# Shaping an antibody against TusB

A lone tryptophan, the only one in the sequence, sits on a helix of our target, the bacterial sulfurtransferase complex subunit TusB. The binder facing it is an antibody Fv.

Target: MTLIVVKKSPENGISNRLLKVALPSDTILLVQDGVLFAMDKDLESKVTQGVKLVALKEDFLARGFSEADSSIPLVDYNGWVELLEQNDKVIS

Starting antibody: VH: QVQLQESGPGLVKPSETLSLTCTVSGGSIKKSPWSWIRQPPGKGLEWIGYILGGIFPEYNPSLKSRVTISVDTAKNQFSLNLNSVTAADTAVYYCARIGLPKSKSGKYGLVLDVWGQGTPVTVSS VL: DIVMTQSPLSLPVTPGEPASMSCRSSQSLLRPGGTTPLDWYLQKPGQSPQLLIYLVSNRFSGVSDRFSGSGSGTNFTLKISRVEAEDVGVYYCMQNFQGTYTFGPGTKVDIK

Folding the sequences together gives this model.
């Protein structure tokens, strides 16, 4: 199980490629400008079934969105320690 | 309240590694991003980088090849290593917390809200 | 890479009078979610920097209402309505639009 960290906006081709390499039981964490993916209502259809999607709450809020705008769950600074414990390695 | 204190050698020889530590009190190192900033004598502020959660660093592109920021959770500290220093790296070095204040209109900033006192470092033979 | 500039670099002021200074960015700082991450810091002589204004115009906790910020896009202004002796120092604007931070060169405010 791998934690895949996405930092760049949807306009960046590298970020879209990172979404595609996720395997079932991997987790994608959206941080910085990567949180803009959370505004895409079709985001779940762009990843393999069984991939967990979350966005960093502080980065999402700091970009001017409210929690209700997110198409995926938000995790805060405290909650992402749990993500690290659930995954064997981290790719960013 | 959260307080920050920089520590480390005040004199470093050229080509060596500058190593500084910031001790965090009154709060947990795990709960915020933590940043280093420097100020050469008589000059402006330069952001060096931050670290989030002990594993997600982000660095100033101009320093990225030489800088490492790390966290020691057991000691509630974070550190700066700057490799291959020259006289141009002489500065006061600050550590700071990145905070998330909420405006009256409900918008959030990402700001350097708590600063250490700064520690002067001279790079000299 | 976002370049920040400030003018003037040196600003002599008279206590009791207003003062104004500018900050410019090399590209728009307006994010898709409608926020503009442009902040102002003051460094008084011999002290660490302190936050004054965040998101263009929001005063941080404890900051005097004599300070106000304004602007949009690439042009930003910090104003002091009535200068006091304690306002002496260097004022830095700072941006964090793409997750990295860049300070402007500073405006040094001194009493005439």
């Amino acid at each position: 199980m791998t934690l895949i960290v996405v930092k760049k906006s949807p306009e960046n081709g590298i970020s879209n490629r990172l979404l595609k390499v996720a395997l079932p039981s991997d987790t994608i964490l959206l941080v910085q400008d990567g949180v803009l993916f959370a505004m895409d209502k079709d985001l779940e259809s762009k990843v393999t079934q069984g991939v967990k999607l979350v966005a960093l709450k502080e980065d999402f809020l700091a970009r001017g969105f409210s929690e209700a705008d997110s198409s995926i769950p938000l995790v805060d600074y405290n909650g992402w320690v749990e993500l690290l414990e659930q995954n064997d390695k981290v790719i960013s | 309240q959260v307080q920050l204190q920089e520590s480390g050698p005040g004199l470093v020889k050229p080509s060596e590694t500058l190593s500084l530590t910031c001790t965090v009190s009154g709060g947990s190192i795990k709960k915020s991003p933590w940043s280093w900033i420097r100020q050469p004598p008589g000059k402006g502020l330069e952001w060096i980088g931050y670290i989030l959660g002990g594993i997600f660093p982000e660095y100033n592109p101009s320093l990225k090849s030489r800088v490492t920021i790390s966290v020691d959770t057991a000691k509630n500290q974070f550190s700066l290593n700057l490799n291959s220093v020259t006289a141009a790296d002489t500065a006061v070095y600050y550590c700071a917390r990145i905070g998330l204040p909420k405006s009256k209109s409900g918008k959030y900033g990402l700001v350097l809200d708590v600063w250490g006192q700064g520690t002067p470092v001279t790079v000299s033979s | 890479d976002i370049v920040m500039t400030q003018s003037p670099l040196s600003l002599p002021v008279t206590p009791g009078e207003p003062a104004s200074m500018s900050c410019r960015s090399s590209q728009s700082l307006l994010r898709p979610g409608g926020t503009t991450p442009l902040d102002w810091y003051l460094q008084k002589p011999g002290q660490s920097p302190q936050l004054l204004i965040y998101l263009v115009s929001n005063r941080f906790s404890g900051v005097s209402d004599r300070f106000s910020g304004s602007g949009s896009g690439t042009n930003f202004t910090l104003k002091i309505s009535r200068v006091e002796a304690e306002d002496v120092g260097v004022y830095y604007c700072m941006q964090n639009f793409q997750g990295t931070y860049t300070f402007g060169p500073g405006t040094k405010v001194d009493i005439k």

Heavy- and light-chain residues carry the prefixes H: and L:, while target residues have none. Numbering is sequential along each chain, so it may differ from standard antibody schemes. Every structure and effect here comes from computer modelling rather than measurement.

Each design makes its swaps on the template, the best antibody so far, and is compared with it.

## 1. What do H:L52Y and L:T35S do?

Prediction: The pair is expected to hurt.

In CDR-H2, H:Leu52 packs against Tyr77 and Trp80. Tyrosine keeps Trp80 but trades Tyr77 for Val31, so the ring may fit this spot poorly. In CDR-L1, serine keeps threonine's hydrogen bond to the Ala62 backbone and adds one to the Arg63 backbone. The starting antibody remains the template.

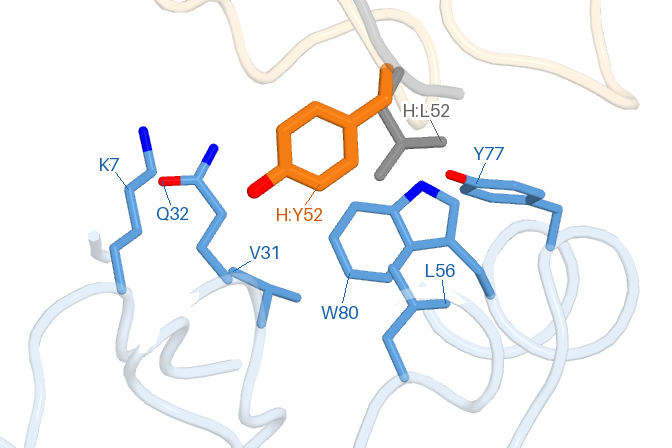
H:L52Y near Val31, Tyr77 and Trp80, with the old side chain gray, the new one orange and target residues blue. Dashes in these pictures mark polar contacts in a single prediction; the text goes by what most predictions agree on, which may be fewer bonds.

## 2. How do H:K107L and L:F97R fare?

Prediction: Computed binding is essentially unchanged.

Leucine cannot make the hydrogen bond that H:Lys107, in CDR-H3, donates to the Gly64 backbone. In CDR-L3, arginine forms a salt bridge with Asp33, which phenylalanine only grazed. Loss and gain may cancel, and neither swap is kept.

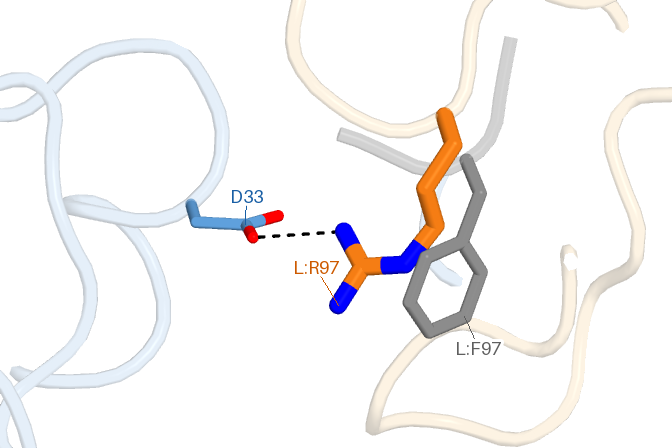
L:F97R beside Asp33.

## 3. What about H:F56W with L:T35E?

Prediction: Computed binding goes down.

H:Phe56, in CDR-H2, rests on Val5 and Trp80, and tryptophan extends that reach to Lys7, Val90 and Ser92. Glutamate lies against Arg63 and Gly64 but lacks L:Thr35's bond to the Ala62 backbone, and H:Lys107 loses its bond to Gly64. Those backbone bonds may matter more than the added packing. The template stands.

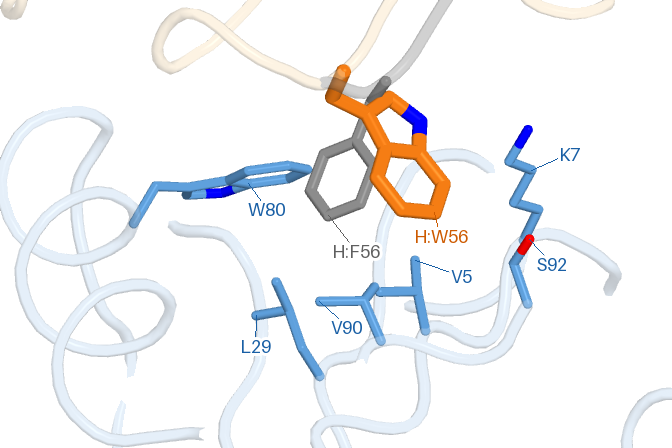
H:F56W among Val5, Lys7, Trp80, Val90 and Ser92.

## 4. What comes of H:Y50L and L:R31Y?

Prediction: These swaps are expected to help.

In CDR-L1, L:Arg31 bonds to the Ala62 backbone but holds its positive charge close to Arg63. Tyrosine removes that repulsion, and it both packs against and hydrogen-bonds to Asp33 and Arg63. Nearby, L:Gly33 gains a backbone bond with Arg63, and L:Thr35 gains one to the Gly64 backbone.

In CDR-H2, leucine gives up H:Tyr50's hydrogen bond to Gln32 and finds no lasting partner. The light-chain swap therefore looks the likelier source of the gain, though it is not tested alone. Both swaps enter the template.

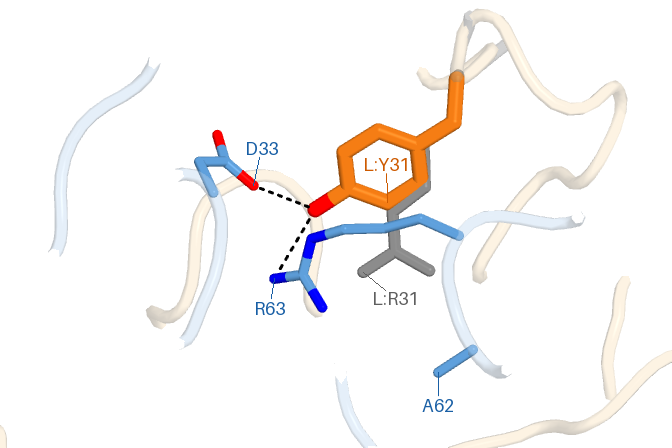
L:R31Y with Asp33, Ala62 and Arg63.

## 5. Where do H:F56L and L:Q98G lead?

Prediction: Computed binding goes up.

In this template H:Phe56 touches Val5, Trp80, Leu84 and Val90, while leucine keeps just Val5 and Trp80. In CDR-L3, glycine drops L:Gln98's packing against Asp33. Lost contacts do not explain a gain, though smaller residues may let neighboring loops settle more comfortably. Both swaps are carried forward.

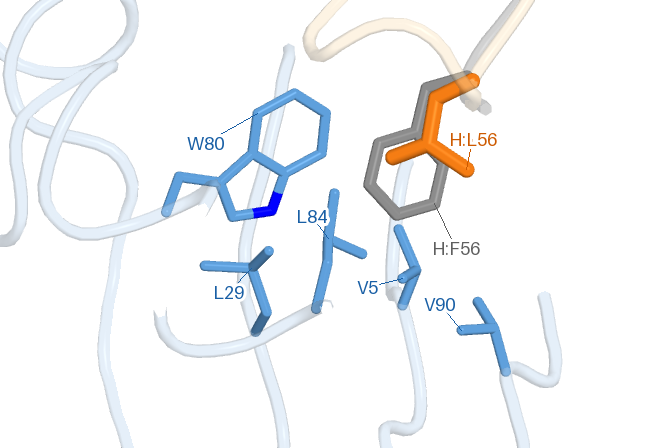
H:F56L among Val5, Trp80, Leu84 and Val90.

## 6. What happens with H:L52T and L:G99L?

Prediction: Together they are expected to hurt.

H:Leu52 now packs against the target's Leu56 as well as Tyr77 and Trp80, and the shorter, more polar threonine misses Leu56. Leucine in CDR-L3 reaches Lys8 and Gln32, where glycine made little contact. However, hydrogen bonds from the H:Pro57 backbone to Lys7 and from L:Tyr31 to Asp33 disappear. We keep the template.

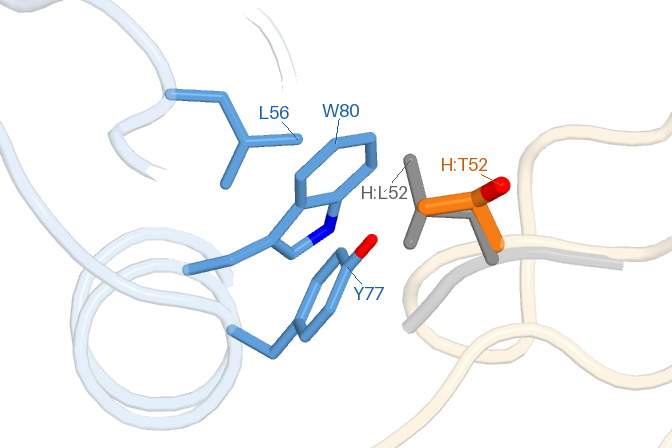
H:L52T facing the target's Leu56, Tyr77 and Trp80.

## 7. How do H:I55Y and H:Y108G compare?

Prediction: Computed binding falls.

Tyrosine in CDR-H2 keeps H:Ile55's contact with Leu84 and adds Trp80. In CDR-H3, glycine removes the ring that H:Tyr108 lays against Leu61. Uncovering that hydrophobic side chain plausibly costs more than the new contact returns. Both swaps are dropped.

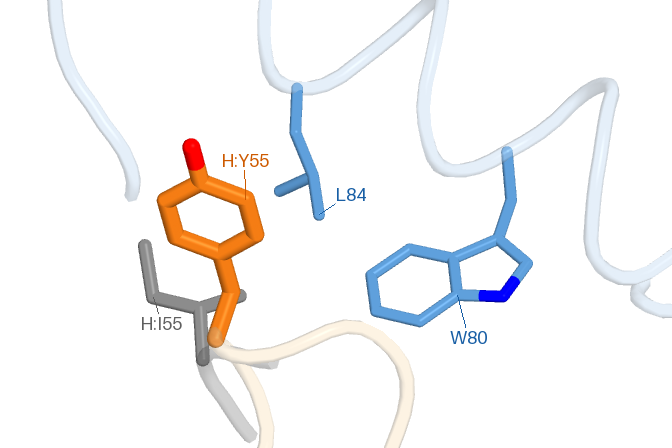
H:I55Y beside Trp80 and Leu84.

## 8. What do L:G33D and L:T35V bring?

Prediction: This combination is expected to hurt.

Aspartate loses L:Gly33's backbone bond with Arg63 and brings a negative charge near Asp69. Valine resembles L:Thr35 in shape and still packs on Arg63 and Gly64, but it has no hydroxyl to bond with the Ala62 and Gly64 backbone. L:Pro32 also leaves Leu36. Either swap could unsettle CDR-L1, and neither is kept.

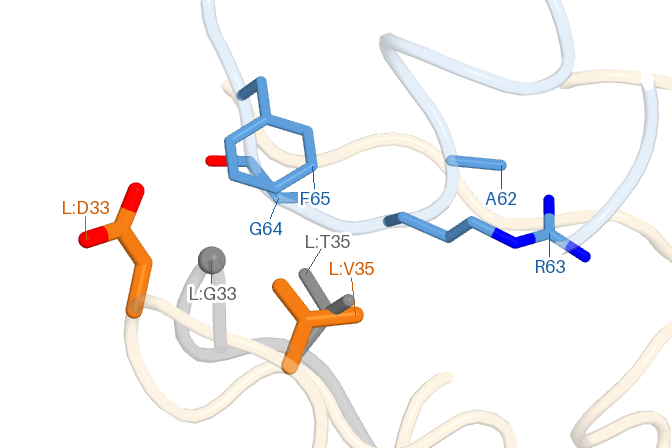
L:T35V and L:G33D along Ala62, Arg63, Gly64 and Phe65.

## 9. What about H:L56Q with H:Y108G?

Prediction: Computed binding goes down sharply.

Glutamine still touches Val5 and Trp80 and adds a hydrogen bond to Ser92, but it places a polar amide on a greasy surface. Glycine again gives up the packing on Leu61. The drop is larger than in design 7, which shares H:Y108G, hinting that glutamine suits this spot poorly, although that design also carries H:I55Y. The template is unchanged.

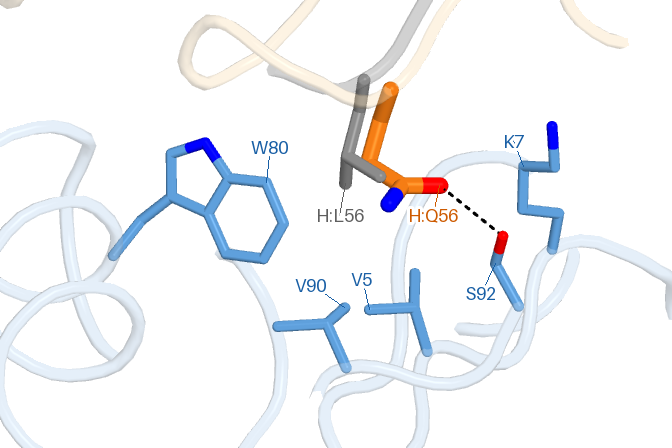
H:L56Q among Val5, Trp80 and Ser92.

## 10. How do H:P33Q and L:Y31D fare?

Prediction: They are expected to hurt badly.

Aspartate might seem a natural partner for Arg63, yet it only packs there, losing L:Tyr31's hydrogen bonds to Arg63 and Asp33. The acidic Asp33 may make another negative charge unwelcome. In CDR-H1, glutamine keeps H:Pro33's contact with Tyr77 but lacks its rigidity. Both are set aside.

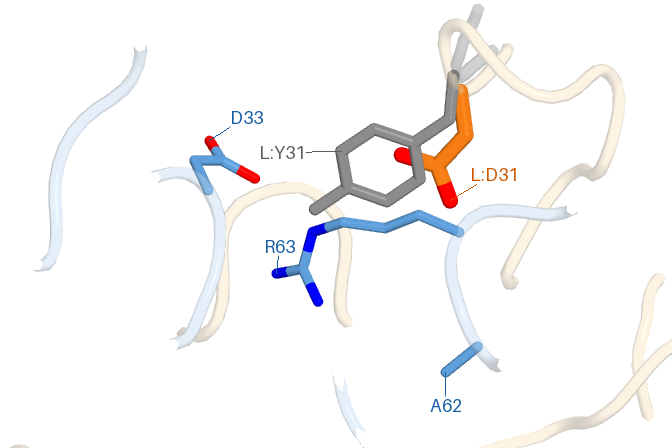
L:Y31D with Asp33, Ala62 and Arg63.

## 11. What follows from H:P33L and L:G98A?

Prediction: A large drop in computed binding.

Locally, little changes: leucine packs on Tyr77 as proline did, and alanine, like glycine, only skims the target. Elsewhere, L:Tyr31 lets go of Asp33 and H:Pro57 loses its bond to Lys7. Proline and glycine both have unusual backbone preferences, so altered loop shapes are a possible cause. The template stays.

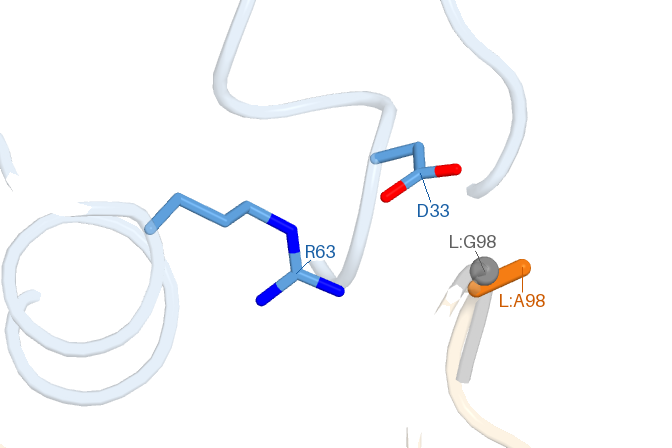
L:G98A near Asp33 and Arg63.

## 12. What do H:K107H and L:G98Q do?

Prediction: The swaps are expected to hurt.

Histidine loses lysine's bond to the Gly64 backbone. Restoring L:Gln98 brings back its packing on Asp33, while L:Tyr31 stops packing there. With designs 5 and 11, this suggests that a side chain here competes with the tyrosine, though no design isolates the effect. Neither swap is adopted.

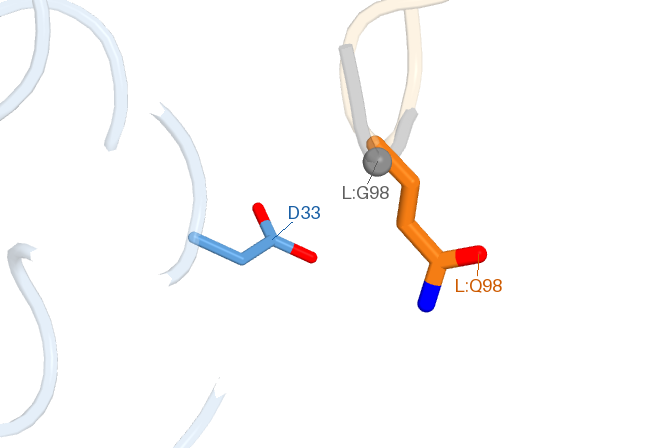
L:G98Q beside Asp33.

## 13. Where do H:G53A and L:Y31D lead?

Prediction: Computed binding goes down.

Alanine in CDR-H2 packs against Trp80, which glycine hardly reaches. Aspartate again forfeits the tyrosine's hydrogen bonds to Asp33 and Arg63, the likelier problem. The milder decline than in design 10 hints that replacing H:Pro33 adds a cost of its own there. The template holds.

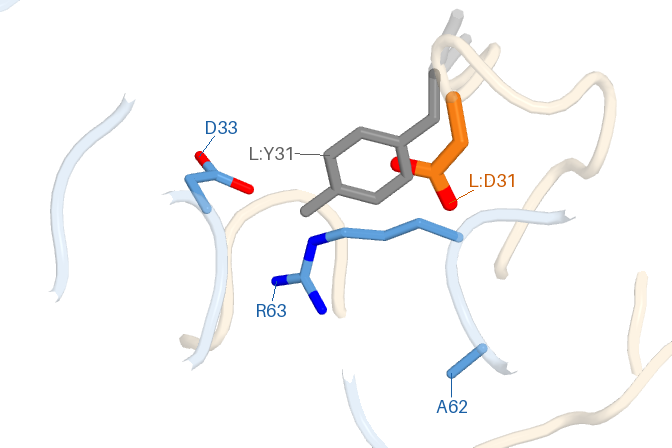
L:Y31D facing Asp33, Ala62 and Arg63.

## 14. What comes of H:G53R and H:Y108W?

Prediction: This pair is expected to hurt.

Arginine reaches beyond glycine to pack on Trp80 and Val81, bringing a charge to hydrophobic neighbors. Tryptophan covers Leu61 as tyrosine did, finding no new partner. H:Leu52 loses the target's Leu56, so the extra bulk may displace CDR-H2. Both swaps are left behind.

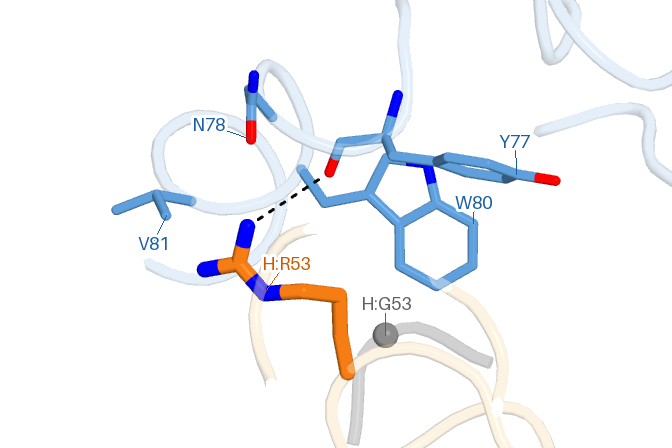
H:G53R near Tyr77, Asn78, Trp80 and Val81.

## 15. What happens with L:Y31V and L:G33D?

Prediction: Computed binding falls steeply, and the antibody cannot be placed reliably on the target.

The new contacts are therefore unknown. In the template, L:Tyr31 bonds to Asp33 and Arg63, and L:Gly33 bonds to the Arg63 backbone. Valine cannot replace the tyrosine's bonds, and design 8 loses the glycine's with the same aspartate, so CDR-L1 may have little grip left. We keep the template.

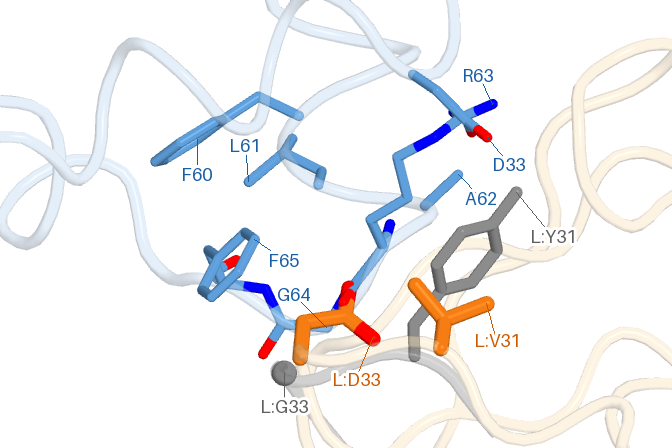
L:G33D and L:Y31V, overlaid on the template's pose, near Asp33, Ala62, Arg63 and Gly64.

## 16. How do H:L52I and L:P32Y compare?

Prediction: Both together are expected to hurt.

Isoleucine branches closer to the backbone than leucine and, like threonine, keeps Tyr77 and Trp80 while missing the target's Leu56. Tyrosine abandons L:Pro32's contact with Leu36 and merely brushes Phe65. Next door, L:Tyr31 loses Asp33, suggesting that the proline helps position it. Neither swap is kept.

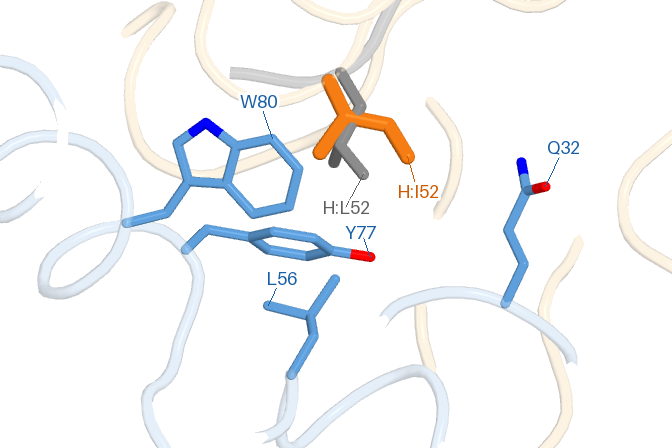
H:L52I facing the target's Leu56, Tyr77 and Trp80.

## 17. What do H:L110F and L:G99I bring?

Prediction: Computed binding goes down by a wide margin.

In CDR-H3, phenylalanine keeps H:Leu110's contact with Ala62 and spreads onto the target's Glu58 and Asp59, acidic neighbors that may resist burial. Isoleucine packs on Gln32, which glycine only grazed. H:Lys30 gains a salt bridge with Glu85, but H:Leu52 loses the target's Leu56 and L:Tyr31 stops packing on Asp33. Crowding is a plausible cause, and the template stays.

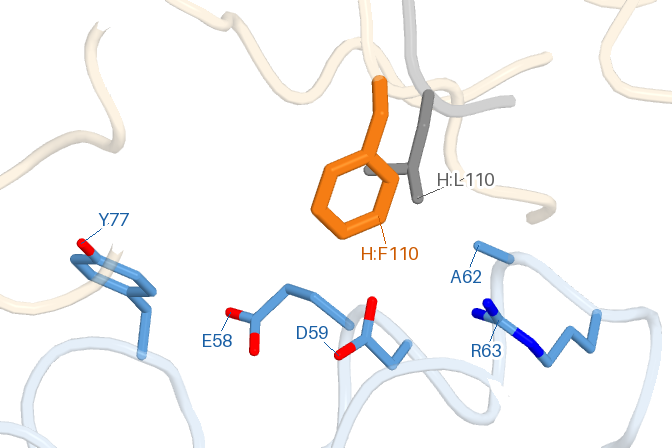
H:L110F near the target's Glu58, Asp59 and Ala62.

## What TusB wants from a binder

The best antibody is design 5, carrying H:Y50L, H:F56L, L:R31Y and L:Q98G. Its predicted binding is far better than the start's, and its interface is modelled with confidence.

Final antibody: VH: QVQLQESGPGLVKPSETLSLTCTVSGGSIKKSPWSWIRQPPGKGLEWIGLILGGILPEYNPSLKSRVTISVDTAKNQFSLNLNSVTAADTAVYYCARIGLPKSKSGKYGLVLDVWGQGTPVTVSS VL: DIVMTQSPLSLPVTPGEPASMSCRSSQSLLYPGGTTPLDWYLQKPGQSPQLLIYLVSNRFSGVSDRFSGSGSGTNFTLKISRVEAEDVGVYYCMQNFGGTYTFGPGTKVDIK

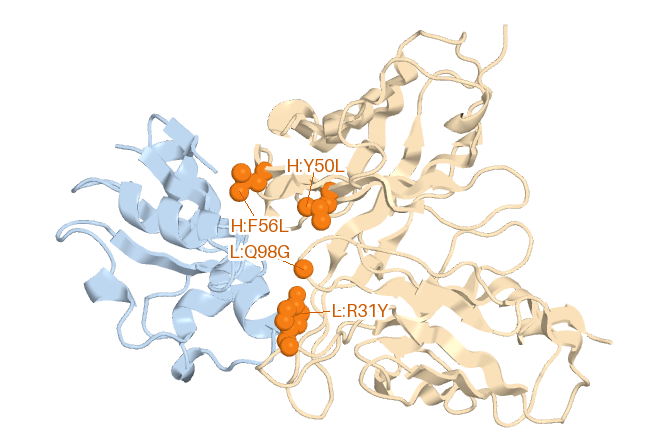
The final complex, with the target pale blue, the binder pale orange and side chains that differ from the start as orange spheres.

Because every design pairs its swaps, preferences at single positions remain inferences. Around Asp33 and Arg63, the predictions favor a neutral aromatic that can hydrogen-bond, L:Tyr31. Beside it, L:Pro32 rests on Leu36, while L:Gly33 and the hydroxyl of L:Thr35 hold the backbone from Ala62 to Gly64.

On the hydrophobic patch around Trp80, they favor medium-sized aliphatic side chains: H:Leu52, H:Ile55 and H:Leu56. H:Pro33 meets Tyr77, and H:Glu58 pairs with Lys7. In CDR-H3, H:Tyr108 covers Leu61, H:Leu110 sits on Ala62 and H:Lys107 bonds to the Gly64 backbone.

The predictions disfavor charged residues at L:31, acidic ones at L:33 and L:35, and a polar one at H:56. They also argue against replacing H:Pro33 or L:Pro32, or filling in the glycines at H:53, L:98 and L:99, even when the added bulk makes new contacts.